# Fitting a minibinder to a SprT-like protein

A surface that mixes oily side chains with charged ones asks two things of a binder: cover the nonpolar parts, and leave the polar groups with partners or access to water. This site on a SprT-like domain-containing protein from the Microgenomates group poses that problem, with isoleucines and aromatic rings lying among lysines, arginines and histidines.

The target sequence: MRTNLYLSKRLDSIWENRFFDVPRKNKIDIRFGRAANYRFGSIRYCYNDRSVRITINGRFQDEKYPDDIIDHTISHELCHYAHGFPTPGPRLSRYPHRGGIIDKEMTKRGLGHLITFYKSWVKAYIKSI

The starting binder, an 84-residue miniprotein: MKTEEERAEELQRKVREIFREVVPEGSPLVLRAYFDEDDGDLVVEISSPDGSRRLRLLDVSDADFLEYARIFIEAAQARLEAAQ

Here is the predicted structure of the unmutated complex.
């Protein structure tokens, strides 16, 4: 079973290699959450201590799931952080839920292979659930 | 430009159209398509005699979402047919 330490190491590696221009203005907490069928991750602001929490679907603790879906999910949430989410204020996670903007950001950062992997993998995954 | 609610309603209508195309009349499958205001997600839920399954909006384009919804609905129908 994958651990939260596994997530922290992957987050740091991806941030250092592809998101080095994005300062860590907040304490960053990453963890596995509840196992769910499809929502792969989320990012939210914790008002109590001004930290940011990235949560990865607990289903992905099972090592049968490829590392690339973990990396795609982490990279996706880091794109939101780079775009200012989830900054203090109203629920920014409602706006915008536009595809393409995150894919463009990931492509610009050299992560296009994760997008290619995701689009093929998710279709098979949706059939299995 | 449409509001997010109008966009969500249009996507729900299109998902229901896909369901009618894929799932025969009288099928035990039940579709629920709704907007979850707490998370800001469009939810597609299919219930069958052996349980229910949900697909949530995956932060993708409307076209990709509808493609994923079609795959989801077709898979549910195929599972039902395989069980007969």
């Amino acid at each position: 079973m994958r651990t939260n330490l596994y997530l922290s190491k992957r987050l740091d590696s991806i941030w250092e290699n592809r998101f080095f221009d994005v300062p860590r203005k907040n304490k960053i907490d990453i963890r596995f959450g509840r196992a769910a069928n499809y929502r792969f991750g989320s990012i939210r602001y914790c008002y109590n201590d001004r930290s940011v929490r990235i949560t990865i679907n607990g289903r992905f603790q099972d090592e049968k799931y490829p590392d690339d879906i973990i990396d795609h999910t982490i990279s996706h949430e880091l794109c939101h952080y780079a775009h200012g989410f989830p900054t203090p204020g109203p629920r920014l996670s409602r706006y915008p839920h536009r595809g393409g903007i995150i894919d463009k950001e990931m492509t610009k950062r050299g992560l296009g292979h994760l997008i290619t992997f995701y689009k093929s993998w998710v279709k098979a995954y949706i059939k299995s659930i | 430009m449409k509001t997010e609610e109008e966009r969500a309603e249009e996507l729900q209508r299109k998902v229901r159209e896909i369901f009618r195309e894929v799932v025969p009349e009288g099928s035990p499958l039940v579709l629920r398509a709704y907007f979850d205001e707490d998370d800001g997600d469009l939810v597609v839920e299919i219930s069958s005699p052996d349980g229910s399954r949900r697909l949530r909006l995956l932060d993708v384009s409307d076209a990709d979402f509808l493609e994923y919804a079609r795959i989801f609905i077709e898979a549910a129908q195929a599972r039902l047919e395989a069980a007969q």

Every structure and every effect on binding here comes from a model's judgment of the interface, not from a measurement.

At the start, the binder's second helix lays Y68, I71 and F72 against target I126, while its D64 and E67 form salt bridges with target K119 and K123. A binder loop beginning at L55 runs past target Y38 and places D59 beside target H76 and H80. Each variant is built on the working design, the best so far, and compared with it.

## The interface rim and the helix face

What does D39L/R54W do to the starting design?

Prediction: Computed binding is about unchanged. Binder position 39 only grazes target R39, as either aspartate or leucine, and W54 brushes target Y38 much as the arginine does. Neither nonpolar replacement finds much to cover. The salt bridge from binder D41 to target R39 disappears, and the working design stays as it is.

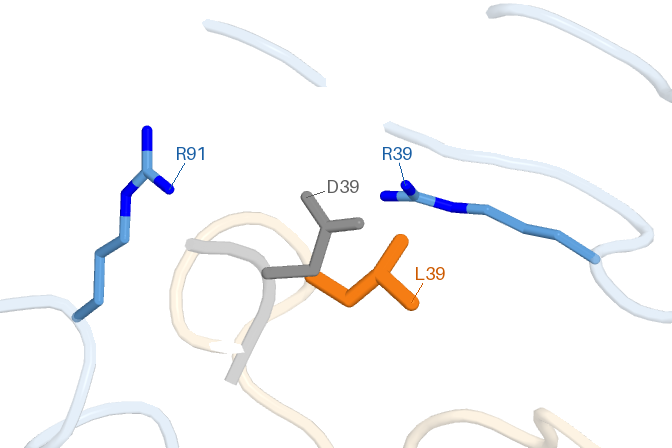
D39L near target R39 and R91, with the old side chain in gray, the new one in orange and target residues in blue. Dashes in these pictures mark polar contacts in a single prediction; a bond that most other predictions lack is treated as absent in the text.

How does L55I/E67F fare?

Prediction: It is a far poorer predicted binder. In the working design, L55 rests on target I126 and E67 pairs with target K123. The model cannot place the variant reliably, so its contacts are unknown. Phenylalanine cannot form a salt bridge, and isoleucine branches closer to the backbone than leucine; either could matter.

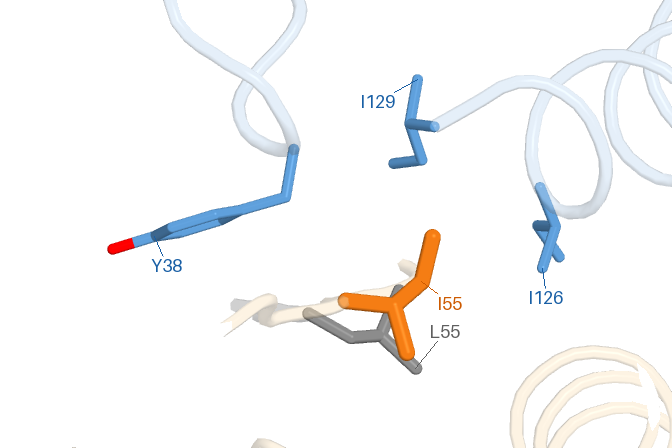
L55I with target Y38, I126 and I129.

## The loop and its flanks

What happens with D59S/A75I?

Prediction: Computed binding goes down. Binder D59 hydrogen-bonds to target H76 and H80, whereas the shorter, neutral serine leans on target I102 instead. I75 keeps the alanine's contact with target K127 and adds I126.

The binder also moves, bringing its F35 to target Y95 and its L58 to target H76 and Y118, while D41 loses its salt bridge. The added contacts may not repay the lost polar bonds, though neither edit is tested alone.

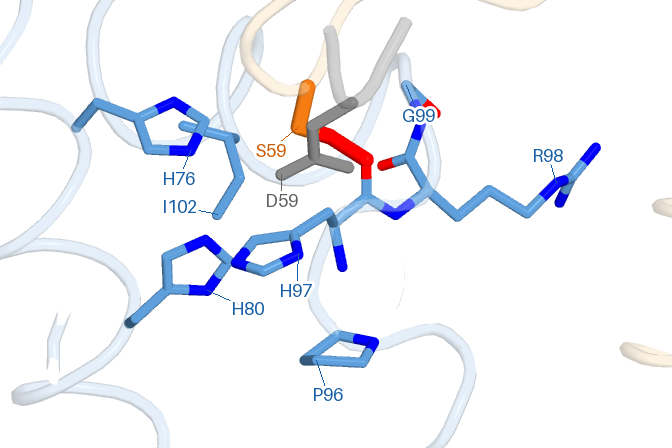
D59S among target H76, H80, H97 and I102.

And R53I/D59E?

Prediction: The variant is less likely to bind, by the model, and has no dependable placement. Isoleucine cannot make binder R53's hydrogen bond to the backbone of target I129. Glutamate keeps the charge at 59 but carries it one carbon farther out, perhaps too far for the target histidines.

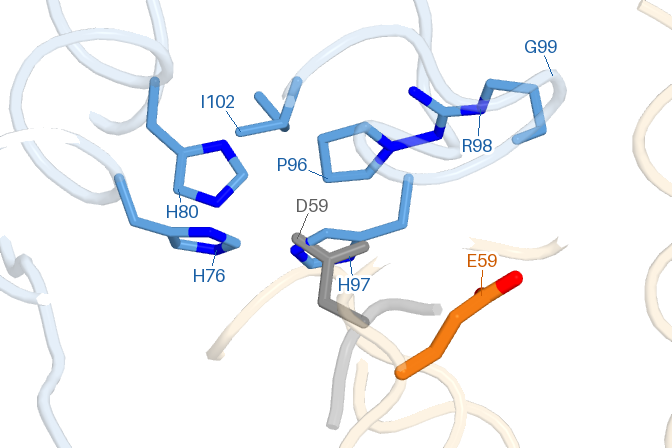
D59E with target H76, H80, H97 and I102.

What about L57A/D59N?

Prediction: The pair is computed to be unfavorable, and the binding geometry is uncertain. Alanine trims binder L57, which only skims target Y38, while asparagine keeps the shape of D59 without its charge. Serine, glutamate and asparagine at 59 all appear in predicted losses, suggesting that both length and charge matter, but each comes with a second edit.

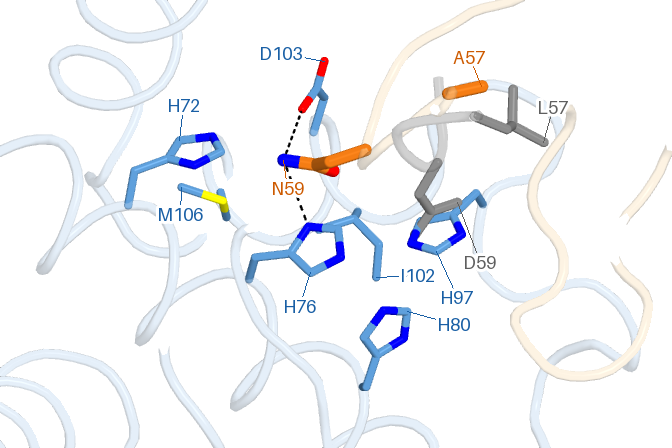
L57A/D59N near target H76, H80, H97 and D103.

What does L57K do alone?

Prediction: It gives a predicted loss, with no trustworthy model of the complex. The leucine's faint contact with target Y38 does not explain this. It may support the binder's own loop, or lysine may be unwelcome near an already basic surface.

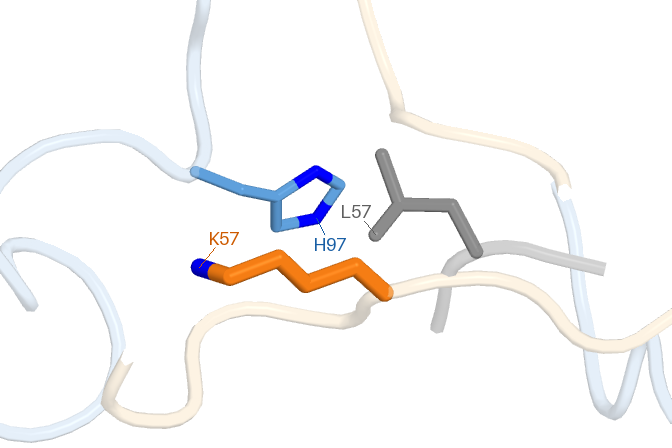
L57K beside target H97.

Where does R54K/E67F lead?

Prediction: Computed binding falls sharply, and the model settles on no clear arrangement. Binder R54 makes only glancing contact with target Y38 and I129, and lysine preserves its charge. E67F is common to both large losses so far, which casts suspicion on removing the salt bridge to target K123 without proving it responsible.

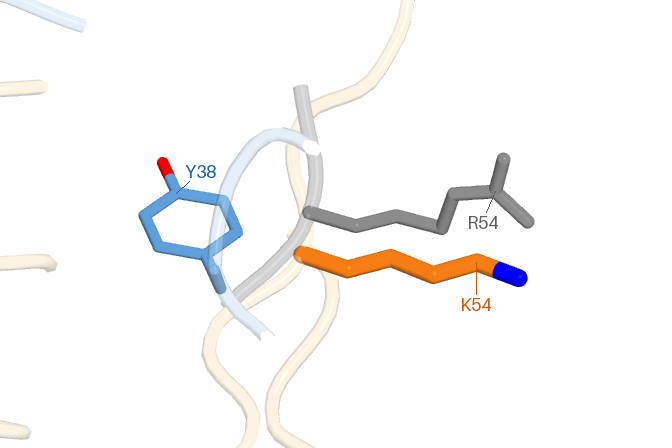
R54K next to target Y38.

What comes of R56P/L58Q?

Prediction: This is a predicted gain. Binder R56 lies against target Y38 but holds its positive charge close to target R39. Proline removes that charge and nestles among target Y38, F40, Y125, I126 and I129; its ring may also stiffen the loop. Where L58 has no consistent partner, Q58 touches target F40 and hydrogen-bonds to H76.

Elsewhere, binder D41 gains a hydrogen bond and packing with target H97, and D59 reaches target I102. The edits share the credit, and both enter the working design.

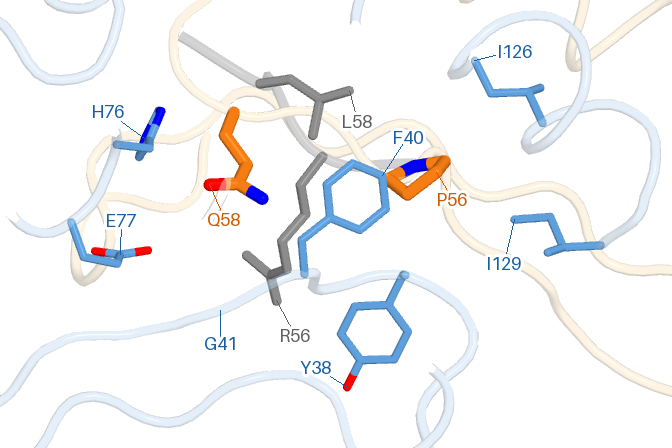
R56P/L58Q with target Y38, F40, H76, I126 and I129, the old binder overlaid on the new pose.

How does L57K behave in this edited loop?

Prediction: The model finds it much less likely to bind. L57 has no lasting target contact here, and the lysine merely brushes target H97. Yet binder D41 loses its hold on H97, and P56 comes away from target F40. Position 57 seems to influence how other binder residues sit.

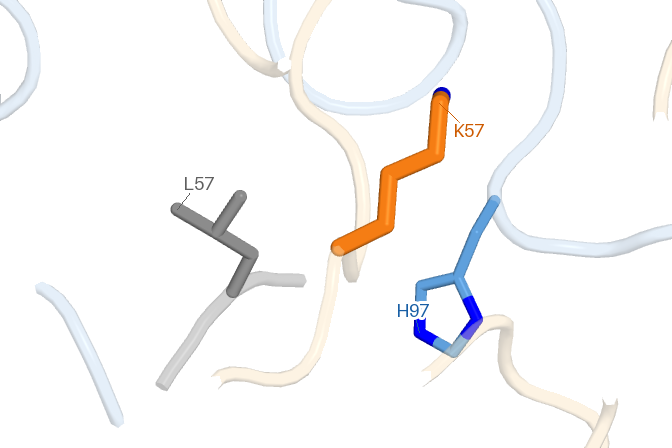
L57K and target H97.

## The second helix and the nearby strands

What is the effect of G40M/I71Y?

Prediction: The result is a large predicted loss. Binder I71 lies across target K123, I126 and K127, but tyrosine retains only K123, and binder Y68 loses I126 as well. The bulky ring may crowd the helix away from that isoleucine. M40, like the glycine, hardly meets target H97, although replacing a glycine could strain the binder itself.

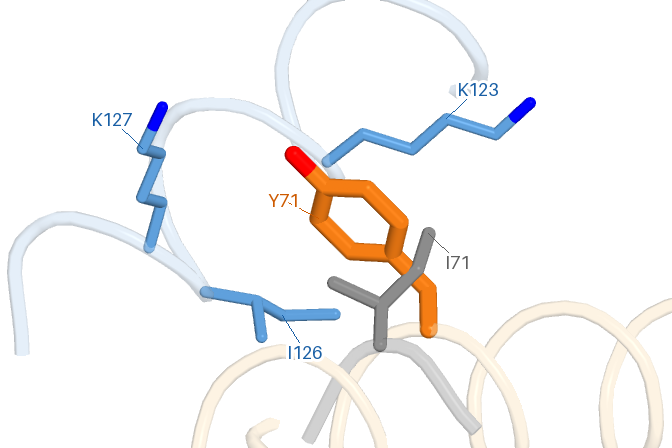
I71Y against target K123, I126 and K127.

Does D38T/E67D change anything?

Prediction: Computed binding holds roughly level, and the edits are not kept. Neither residue at binder position 38 engages the target, and D67 still forms the salt bridge with target K123. A flexible lysine can plausibly meet either acid, so charge seems to matter more than length at 67.

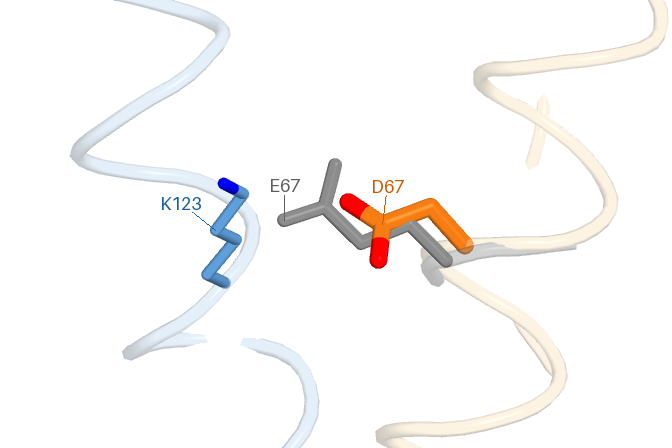
E67D facing target K123.

What does R54E bring?

Prediction: The edit is computed to be unfavorable. Glutamate lies against target Y38, as the arginine now does, so the local contact does not explain the result. Farther off, binder D41 lets go of target H97 and D59 leaves target I102, hinting that the charge reversal disturbs the binder's seating.

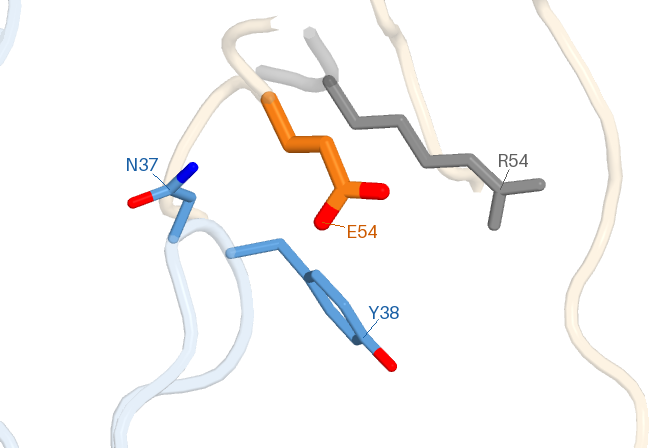
R54E beside target N37 and Y38.

How does the model judge D38Q/Y68W?

Prediction: The variant is a poorer predicted binder. Position 38 again stays clear of the target. Tryptophan keeps binder Y68's contacts with target V122, K123 and I126 and extends to Y118 and K119. Nothing in those contacts accounts for the loss, a reminder that touching more residues need not mean fitting them better.

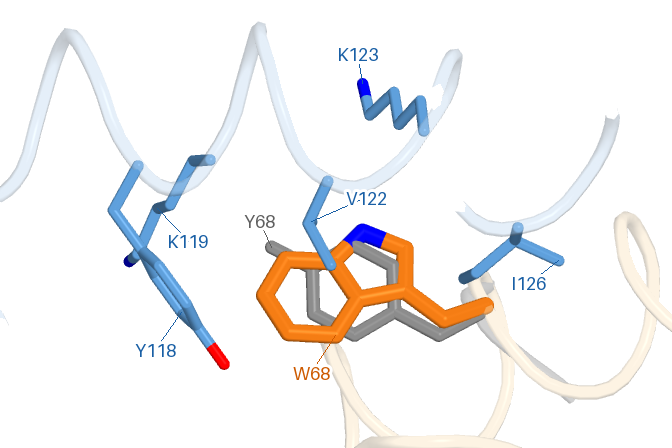
Y68W with target Y118, K119, V122, K123 and I126.

What follows from I71V?

Prediction: Computed binding goes up. Valine, one carbon smaller, keeps the contacts with target K123, I126 and K127, and binder A75 regains its starting contact with K127. Binder D41 and D59 give up packing against target H97 and I102, respectively.

A smaller branched side chain may let the helices settle together, which would also fit the result with tyrosine here. I71V joins the working design.

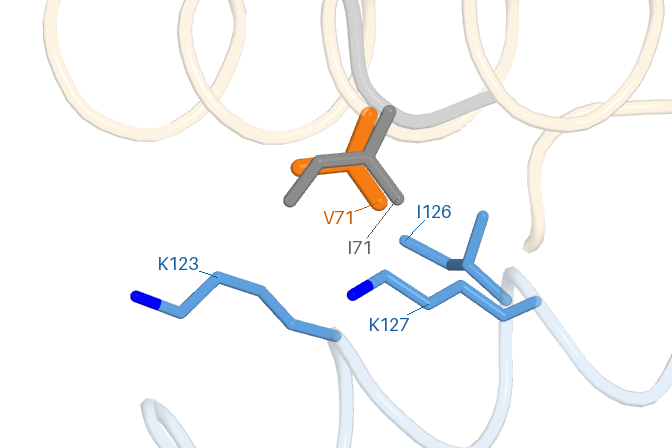
I71V against target K123, I126 and K127.

Does L80A matter?

Prediction: It makes little computed difference and is set aside. Binder position 80, late in the second helix, stays off the target with either side chain. Binder E4 picks up a hydrogen bond to target H97, and binder R7 leans on the same histidine, with no clear predicted benefit.

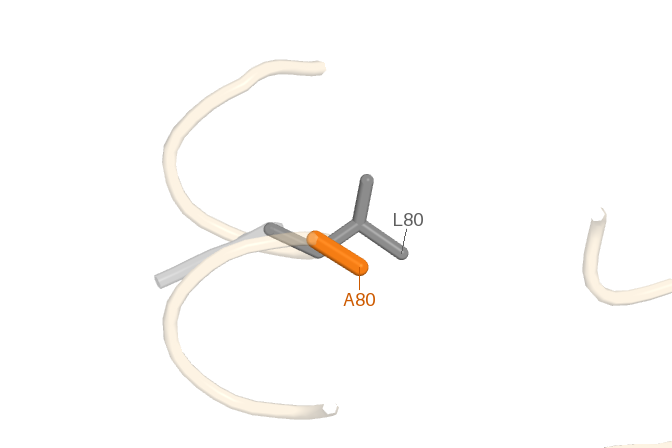
L80A, with no target residue close enough to be drawn.

## The strands and loop around target Y38

How about R54L?

Prediction: The variant is about as likely to bind, by the model, so R54 stays. Leucine rests on target Y38 just as arginine does. Together with the tryptophan and glutamate variants, this suggests that binder position 54 can do without a positive charge but takes a negative one poorly.

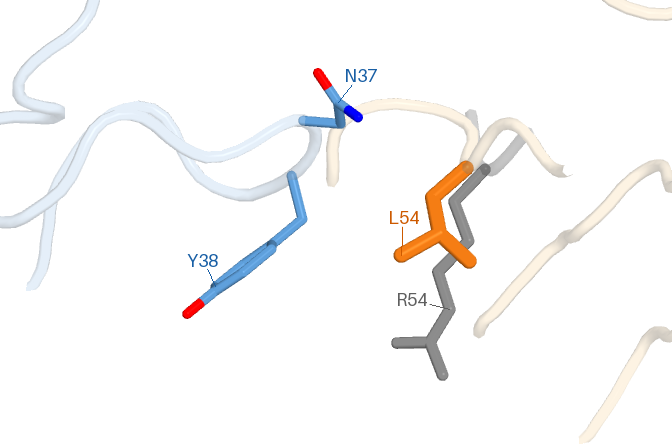
R54L beside target N37 and Y38.

What does D41S/Q58L do?

Prediction: It brings a large predicted gain. By now binder D41 only skims target R39 and H97, and serine keeps just a light touch on R39. Q58, which lies against target H76 and Y118, reverts to a leucine that meets target F40, a natural nonpolar partner.

The binder resettles on the target. Its L57 meets target R39, V60 meets target Y118, and D59 hydrogen-bonds to the backbone of target G99, while P56 leaves target Y38 and I126. The new seating may explain the gain, which cannot be assigned to one edit. Both are carried forward.

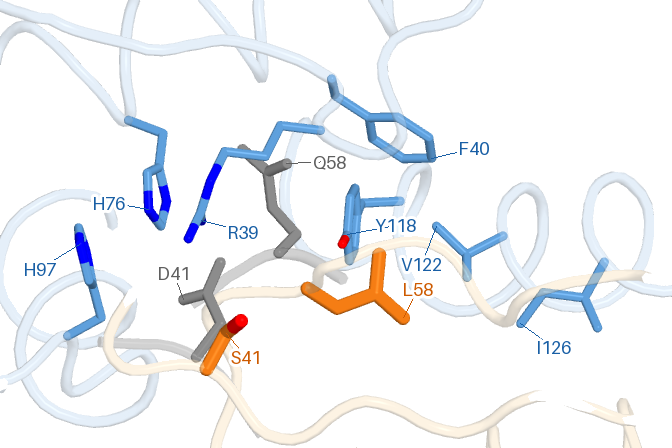
D41S/Q58L with target R39, F40, H76, H97 and Y118.

## What this target wants

That variant is the best overall: a far better predicted binder than the start, with a confidently modelled interface. Because position 58 returns to leucine, its net edits are D41S/R56P/I71V.

The final sequence: MKTEEERAEELQRKVREIFREVVPEGSPLVLRAYFDEDDGSLVVEISSPDGSRRLPLLDVSDADFLEYARVFIEAAQARLEAAQ

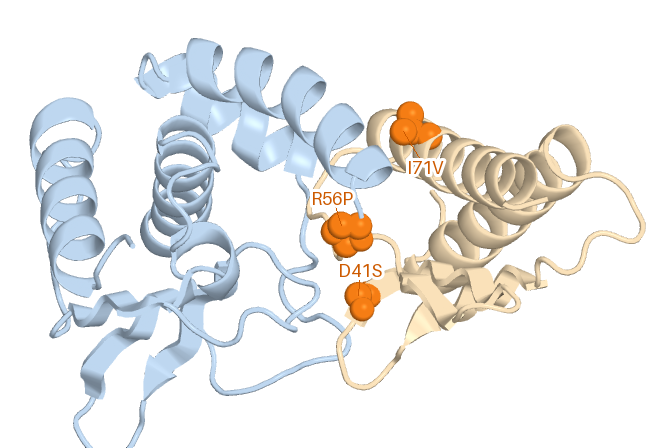
The whole final complex, with the target in pale blue, the binder in pale orange and side chains that differ from the start as orange spheres.

The predictions favor a nonpolar patch around target I126, made of binder L55, Y68, V71 and F72, with a small branched residue at 71. Acids belong alongside it: binder D64 for target K119, and glutamate or aspartate at 67 for target K123. Binder R53 and R79 hydrogen-bond to the backbone of target I129, and binder D39 pairs with target R39.

In the loop, the model favors proline at 56 against target F40, Y125 and I129. Leucine at 57 lies along target Y38 and R39, forming a backbone hydrogen bond with Y38, and leucine at 58, accompanied by serine at 41, covers target F40. Aspartate at 59 supplies hydrogen bonds to target H76, H80 and G99.

The clearest things to avoid in the binder are lysine at 57 and glutamate at 54, each a predicted loss on its own. Paired edits also caution against replacing D59, putting phenylalanine at 67, or enlarging the side chains at 68 and 71.